The surface this binder covered, on a cyclase/dehydrase from Nitrososphaerota, was a stretch of loop and helix rich in isoleucine and leucine, dotted with charged side chains and bordered by the target's N-terminus.

Target sequence: MGKVSRTIIMEAPVDDVFMYYARPEHVAGHFPEEAKMKVIPIKITEGWGVGTVMRIIGEFGGRTMQWDSITCEVTKNKKIVSKAMNGPFKKNVITVEFKEINDSTEVTFEADYILPQSIIGIIIDRLHVRKQVINGMDSSLQEVKKSVEEKHKEAVKEITVESKN

Starting binder: VNIDKLSDEYAVQSVVALLEERGGDAREEARELFRRLRRRGVSARRILEVFEAFEDAELVRVAREILAELDAAEAQ

In silico complex, binder last:
């Protein structure tokens, strides 16, 4: 069973970080082009919650793979869980967990997946896929970190300017 | 699982996948695959190096147990 977990600190309140992850339009920005993944919203439920479907398209070993991921659990400011509904993985469960630490947020991004031996007659390099998953998760975390921290700094700056007036 | 036309690394990765998917149900098949890998010249150290790269302590523990069983069986 392939299980990869990445943890970083984001210098922003947990509510800001969680809401960034919960909004489907931000999911497309979580995976930069060098990770060679696209995330396309297919269905967005009211409240950005359970039942939301994203189409994932990525390159692995020069092969394009595609699957749909459905949000199956949302606990406000704590956890978002999604799983693959189809595609090449026998299992693909993604968990994002949030923990408030002072004025910052600890984010743990976890992928729990099972790869088949081959896809369309092509043997899967499991270690290469693992490295791609790790790199994509790290890139996604850094993109979110940059975005939410910049938004928080701007909000704090505006409050400070108003208080001086 | 057919390892005959796979590189040594991909063959060992296939055993990792077998154990990941089936757990204990696949233990006997994994042992036979390790025996075949050993016969074609893949060392126990090489097998463990590939398993260790997946960073799953339970998989490594199972692989060590199977390799030890093979060593014991060959010694008699």
């Amino acid at each position: 069973m392939g299980k990869v977990s990445r943890t970083i600190i984001m210098e922003a309140p947990v509510d800001d970080v969680f809401m960034y992850y919960a909004r489907p339009e931000h999911v497309a920005g979580h995976f930069p082009e060098e990770a060679k993944m696209k995330v396309i919203p297919i269905k967005i439920t009211e409240g950005w919650g359970v039942g939301t479907v994203m189409r994932i398209i990525g390159e692995f070993g020069g092969r394009t793979m595609q699957w749909d991921s459905i949000t199956c659990e949302v606990t406000k400011n704590k956890k978002i869980v999604s799983k693959a509904m189809n595609g090449p993985f026998k299992k693909n469960v993604i968990t994002v967990e949030f923990k408030e630490i002072n004025d910052s947020t600890e984010v743990t991004f976890e992928a729990d997946y099972i790869l088949p031996q081959s896809i369309i007659g092509i043997i899967i390099d499991r270690l290469h896929v693992r490295k791609q998953v790790i790199n994509g998760m790290d890139s996604s975390l850094q993109e979110v970190k940059k975005s939410v921290e910049e938004k928080h700094k701007e909000a704090v700056k505006e409050i400070t300017v108003e208080s001086k007036n | 699982v057919n390892i005959d036309k796979l590189s040594d690394e991909y063959a060992v990765q296939s055993v990792v996948a077998l154990l990941e998917e089936r757990g204990g149900d696949a233990r006997e098949e994994a042992r036979e695959l390790f025996r075949r890998l050993r016969r074609r010249g893949v060392s126990a150290r090489r097998i463990l190096e590939v398993f260790e790269a997946f960073e799953d302590a339970e998989l490594v523990r199972v692989a060590r147990e199977i390799l030890a069983e093979l060593d014991a069986a060959e010694a008699q």

Every structure here was predicted, and every verdict on binding was computed from the modelled interface, not measured. Each mutant was compared with the parent sequence, meaning the best design up to that point.

The first mutant, S14T+E21I+F54Y, was far less likely to bind, by the model. In the starting binder, Ser14 hydrogen-bonded to the target's Gln117, Glu21 formed a salt bridge with its Lys90, and Phe54 lay against its Arg126 and Leu127. The mutant had no reliable pose, and the loss could not be assigned to any one swap.

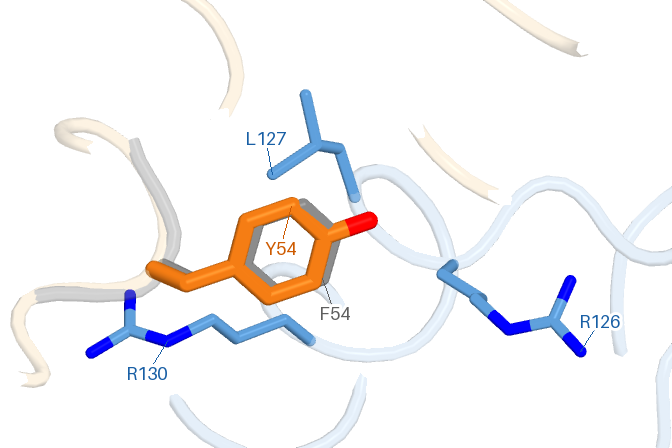
F54Y overlaid on the parent's pose near Arg126, Leu127 and Arg130, with the old side chain gray, the new one orange and target residues blue. Throughout, dashed lines are the polar contacts of just the one model drawn; the description keeps to bonds found in a majority of the models.

E20I also ranked far lower. The binder's Glu20 had rested on the target's Met1 and hydrogen-bonded to the backbone of Met1 and Gly2. An isoleucine side chain cannot make such bonds, which may be why the model no longer settled on a placement.

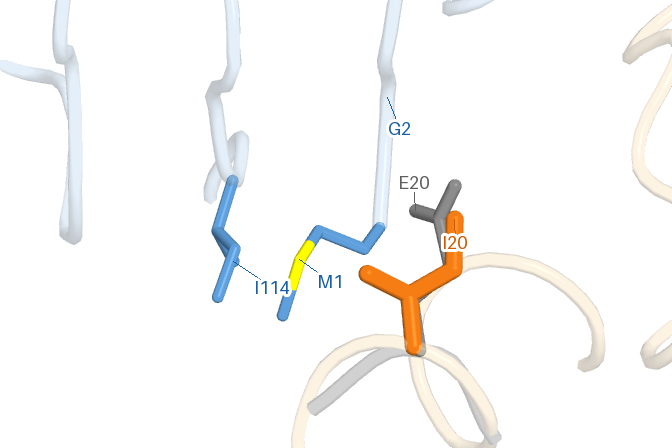
E20I overlaid on the parent's pose, with the target's Met1, Gly2 and Ile114.

For D25E+F54Y+E55Q, predicted affinity was much lower. The binder's Asp25 had no lasting contact with the target, while Glu55, in the loop just after Phe54, paired with the target's Arg130. Glutamine gave up that charge, but with several swaps and an uncertain pose, the cause stayed open.

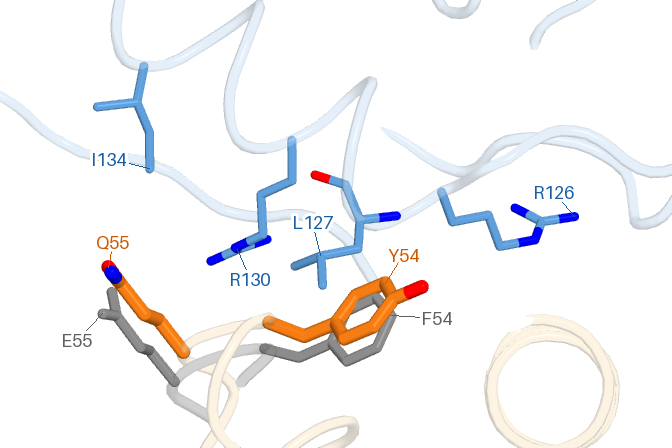
F54Y and E55Q beside the target's Arg126, Leu127, Arg130 and Ile134.

The calculation strongly disfavored A53F. Ala53, on the binder's third helix, sat against the target's Leu127. Phenylalanine suits a leucine neighbor chemically, so the lack of a convincing complex suggested too little room for the ring.

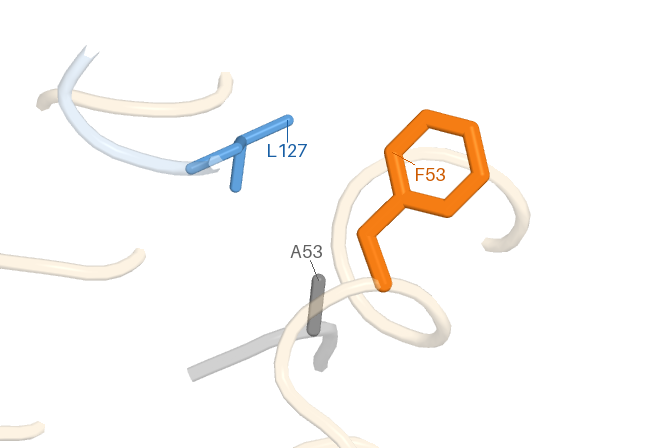
A53F next to the target's Leu127.

Next door, F54I made predicted binding much weaker and left the pose unresolved. The binder kept a hydrophobic residue there, but a shorter, branched one, which perhaps could not cover the target's Arg126 and Leu127 as a flat ring had.

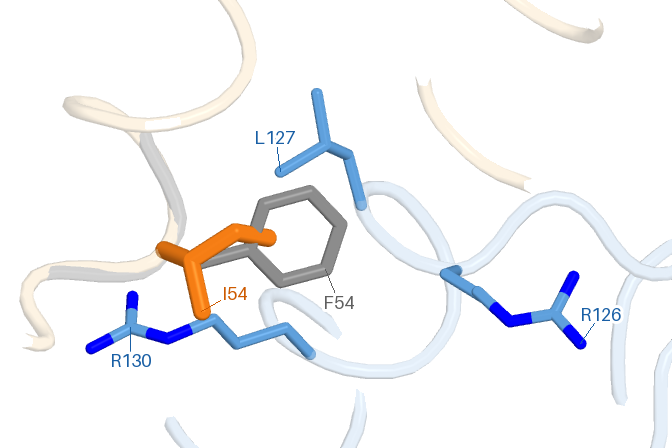
F54I overlaid on the parent's pose, with the target's Arg126, Leu127 and Arg130.

Y10E+E20H+D56K ranked far below the parent sequence, with no dependable pose. Tyr10, on the binder's first helix, had leaned on the target's Ile123 and Asp125 and hydrogen-bonded to the latter. Glutamate plausibly repelled that aspartate, although this mutant also replaced Glu20 and reversed the charge of Asp56, which only grazed the target's Met1.

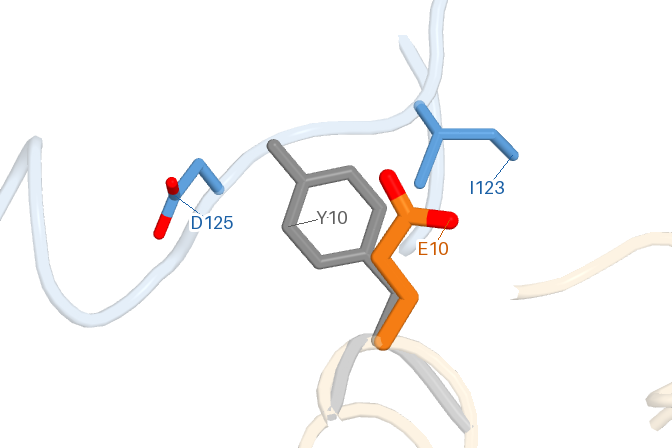
Y10E overlaid on the parent's pose, with the target's Ile123 and Asp125.

Predicted affinity was lower for Q13I+E20M+F54Q. The binder's Gln13 had hydrogen-bonded to the target's Asp125 and to the backbone of Arg126. The swaps removed the polar groups at positions 13 and 20 along with the ring at 54, and any of these could have accounted for the uncertain placement.

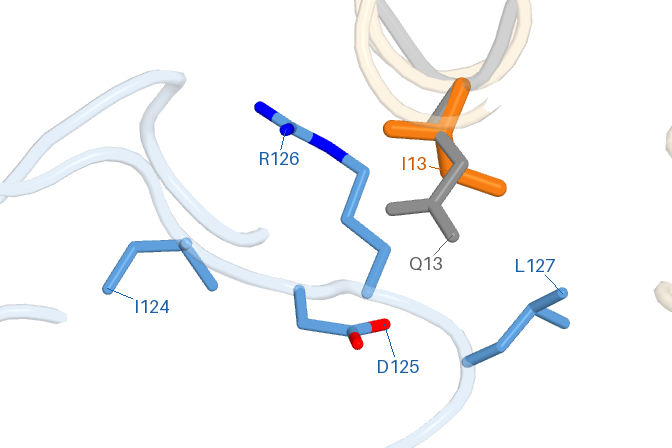
Q13I overlaid on the parent's pose, with the target's Ile124, Asp125, Arg126 and Leu127.

N2S+E9K+Y10A+A17L was heavily disfavored by the calculation. In the parent sequence, Asn2 brushed the target's Gln117, Glu9 sat near the like-charged Asp125, and Ala17 touched Arg126. Lysine at 9 might have eased the repulsion, but it came with the loss of the Tyr10 ring and extra bulk at 17, and no clear pose emerged.

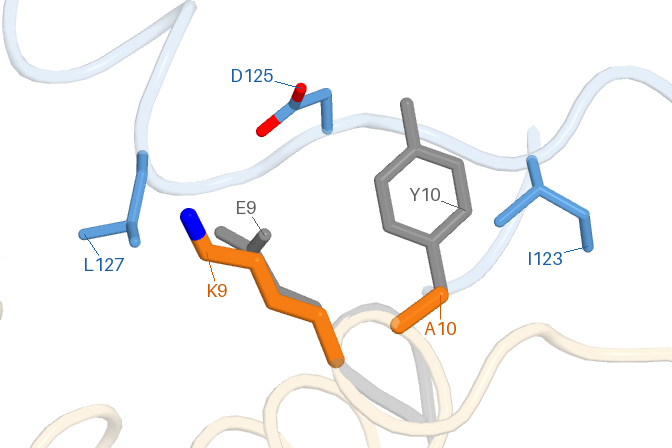
Y10A and E9K overlaid on the parent's pose, with the target's Ile123, Asp125 and Leu127.

With E21L alone, predicted binding was weaker. Leucine could not keep the binder's salt bridge to the target's Lys90, and the model found no trustworthy alternative arrangement. In this background, the charge pair seems to have gone without compensation.

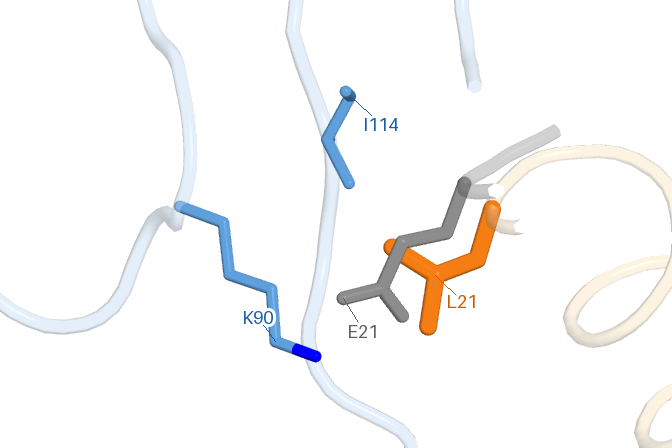
E21L with the target's Lys90 and Ile114.

S14T+E21I+V62E ranked higher and became the parent sequence. The binder shifted on the target, and Ile21, in place of the glutamate that had paired with Lys90, nestled against the target's Leu115, Pro116, Gln117 and Ile120. Thr14 lacked the serine's hydrogen bond and only skimmed Ile120 and Arg126, while position 62 made no consistent contact before or after. Elsewhere, the binder's Tyr10 traded its hydrogen bond for contact with Ile124, and Glu20 reached Gly2 and took over from Glu55 as the partner of Arg130.

A largely hydrophobic patch was a plausible home for isoleucine. Yet S14T and E21I had both been in the first mutant, so their value apparently depended on the accompanying swaps.

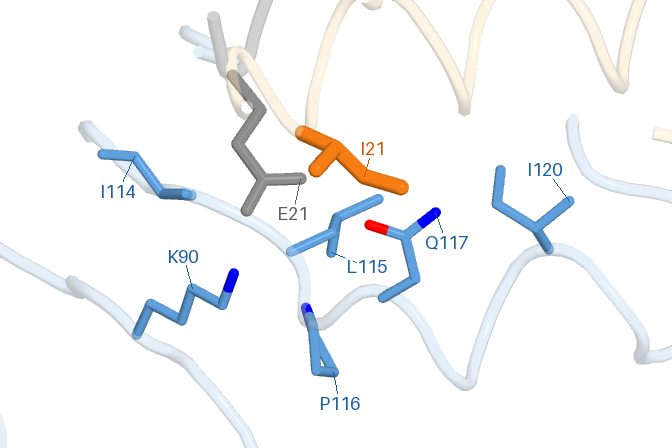
E21I with the target's Lys90, Ile114, Leu115, Pro116, Gln117 and Ile120.

Predicted affinity was higher again with V12I+F34L+F54Y+E55Q, and these swaps were carried forward. Binder positions 12 and 34 stayed clear of the target. Tyr54 kept the phenylalanine's contacts with the target's Leu127 and Arg130, including a backbone hydrogen bond to the latter, but let go of Arg126. Glu55 had formed a salt bridge with the target's Arg6 in the shifted pose; Gln55 made a hydrogen bond there instead and still touched Ile134. The binder's Glu20 gained a backbone-to-backbone hydrogen bond with Leu115, while its Leu6 left Ile123.

No single swap could take the credit. F54Y and E55Q had appeared together in a much lower-ranked mutant, so the new pose may have been what accommodated them.

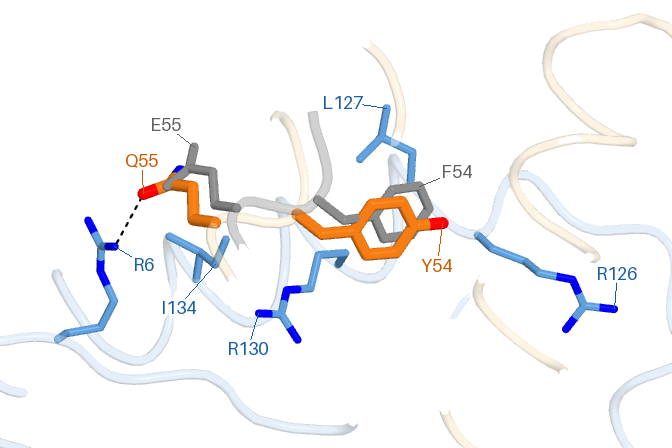
F54Y and E55Q with the target's Arg6, Arg126, Leu127, Arg130 and Ile134.

L19F was more likely to bind, by the model, and joined the parent sequence. Both the old leucine and the new phenylalanine lay against the target's Met1, and the binder's Ile21 now also reached Ile119. Aromatic rings pair well with methionine, so the broader side chain may have seated this end of the first helix more snugly.

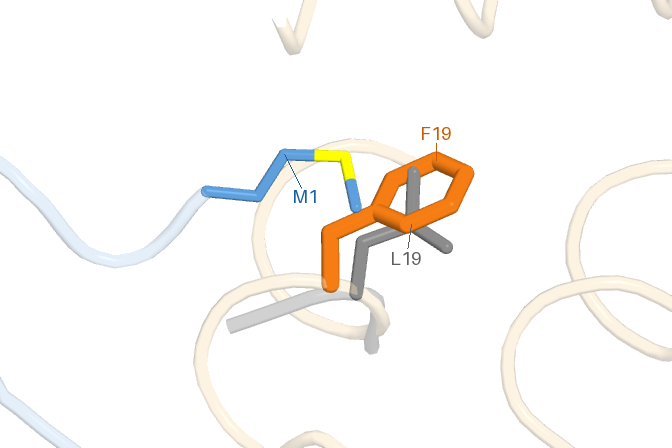
L19F beside the target's Met1.

Y10S left predicted binding far weaker. The binder's tyrosine had spanned the target's Ile123, Ile124 and Asp125, whereas serine held on to none of them. Further along the helix, Thr14 and Leu18 lost touch with the target's Ile120, suggesting that the ring had steadied more than its own site.

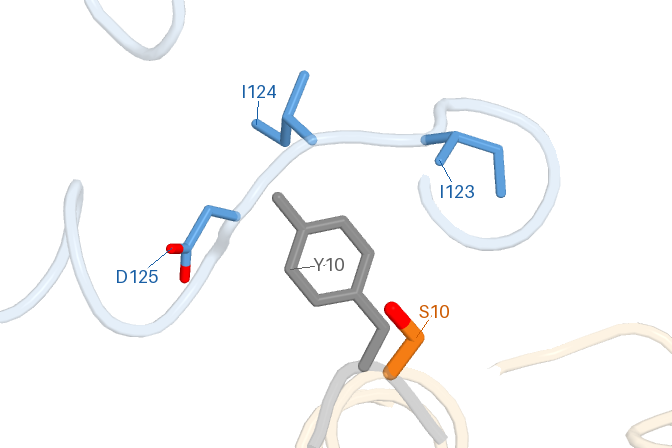
Y10S with the target's Ile123, Ile124 and Asp125.

Y10E, this time on its own, ranked far lower and gave no credible pose. It put a negative charge where the binder had faced two isoleucines and an aspartate. Together with the serine result, this pointed to a need for a large, mostly nonpolar side chain.

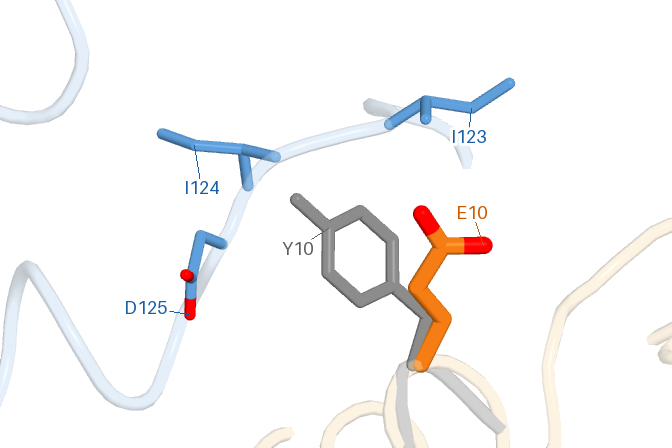
Y10E overlaid on the parent's pose, with the target's Ile123, Ile124 and Asp125.

The model judged E9R much less likely to bind. By now the binder's Glu9 made only glancing contact with the target's Leu127, which did not explain why the arginine mutant lacked a well-defined pose.

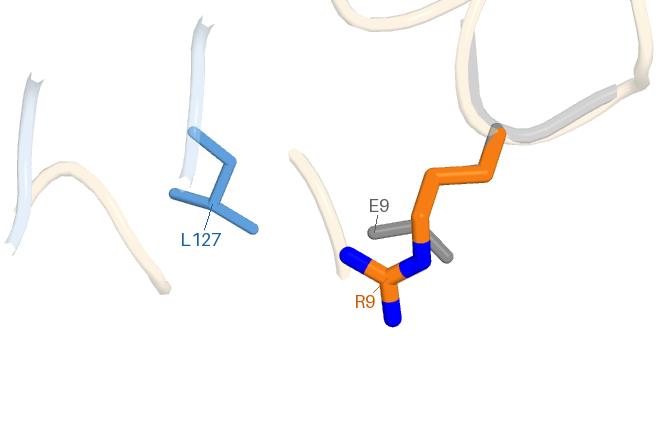
E9R overlaid on the parent's pose, with the target's Leu127.

For L6F+L18A+L59W, predicted affinity fell sharply. The binder's Leu6 had no regular partner, but Leu18 covered the target's Ile120 and Leu59, on the fourth helix, met Met1. Trimming one contact or crowding the other could have hurt, though without a firm pose the effects could not be separated.

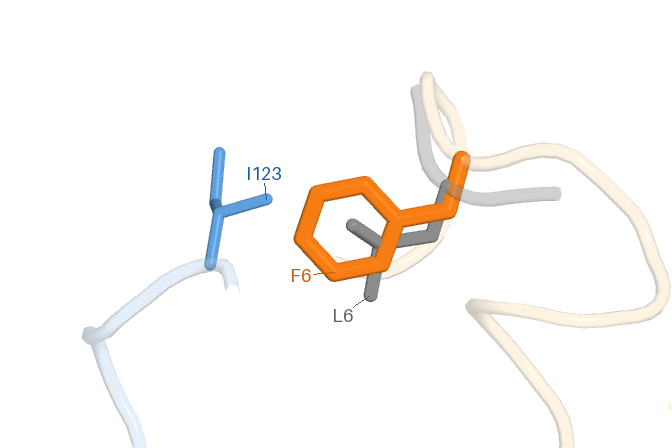
L6F overlaid on the parent's pose, with the target's Ile123.

A53R was strongly disfavored by the calculation, and its placement was uncertain. The binder's Ala53 still sat against the target's Leu127. Arginine and phenylalanine differ in chemistry but share bulk, so a tight space was the simplest reading of both results.

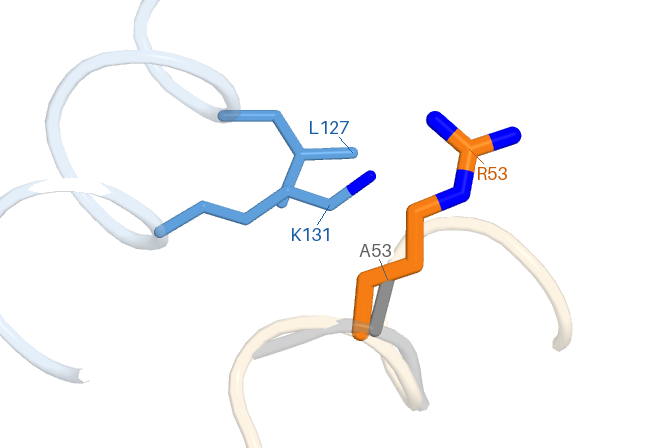
A53R overlaid on the parent's pose, with the target's Leu127 and Lys131.

The best design overall was the L19F mutant, which carried V12I+S14T+L19F+E21I+F34L+F54Y+E55Q+V62E relative to the starting binder. It ranked far higher than the start, and its interface was predicted with confidence.

Final binder: VNIDKLSDEYAIQTVVALFEIRGGDAREEARELLRRLRRRGVSARRILEVFEAYQDAELVREAREILAELDAAEAQ

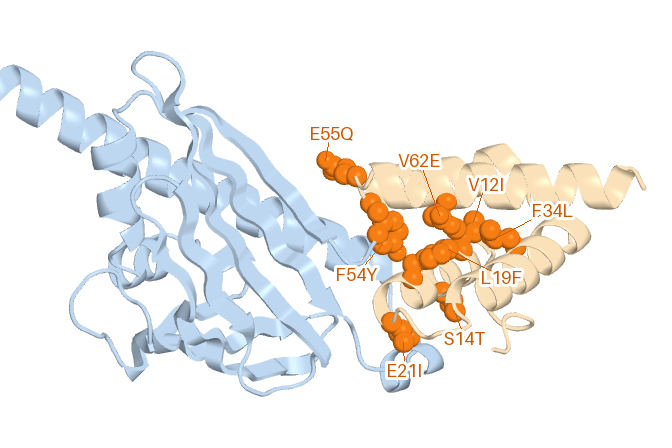
The final complex, with the target pale blue, the binder pale orange and side chains that differ from the start as orange spheres.

For this target, the predictions favored a first helix presenting hydrophobic side chains: tyrosine at 10 over the target's Ile123 and Ile124, phenylalanine at 19 on Met1 and, in the shifted pose, isoleucine at 21 against Leu115, Ile119 and Ile120, with Thr14 and Leu18 also on Ile120. Polar binder residues complemented them in the final model. Gln13 bonded to the target's Asp125 and Arg126 backbone, Glu20 to Tyr113 and the Leu115 backbone, Arg22 to Asp112, and Gln55 to Arg6. On the third helix, the predictions favored a small residue at 53 and an aromatic ring at 54, both facing the target's Leu127.

They disfavored small or acidic residues at binder position 10, bulk at 53, arginine at 9 and, in the starting pose, isoleucine at 20 or 54 and leucine at 21. The swaps at 14, 21, 54 and 55 appeared in both higher- and lower-ranked mutants, so the predictions supported them only in the combinations that were kept.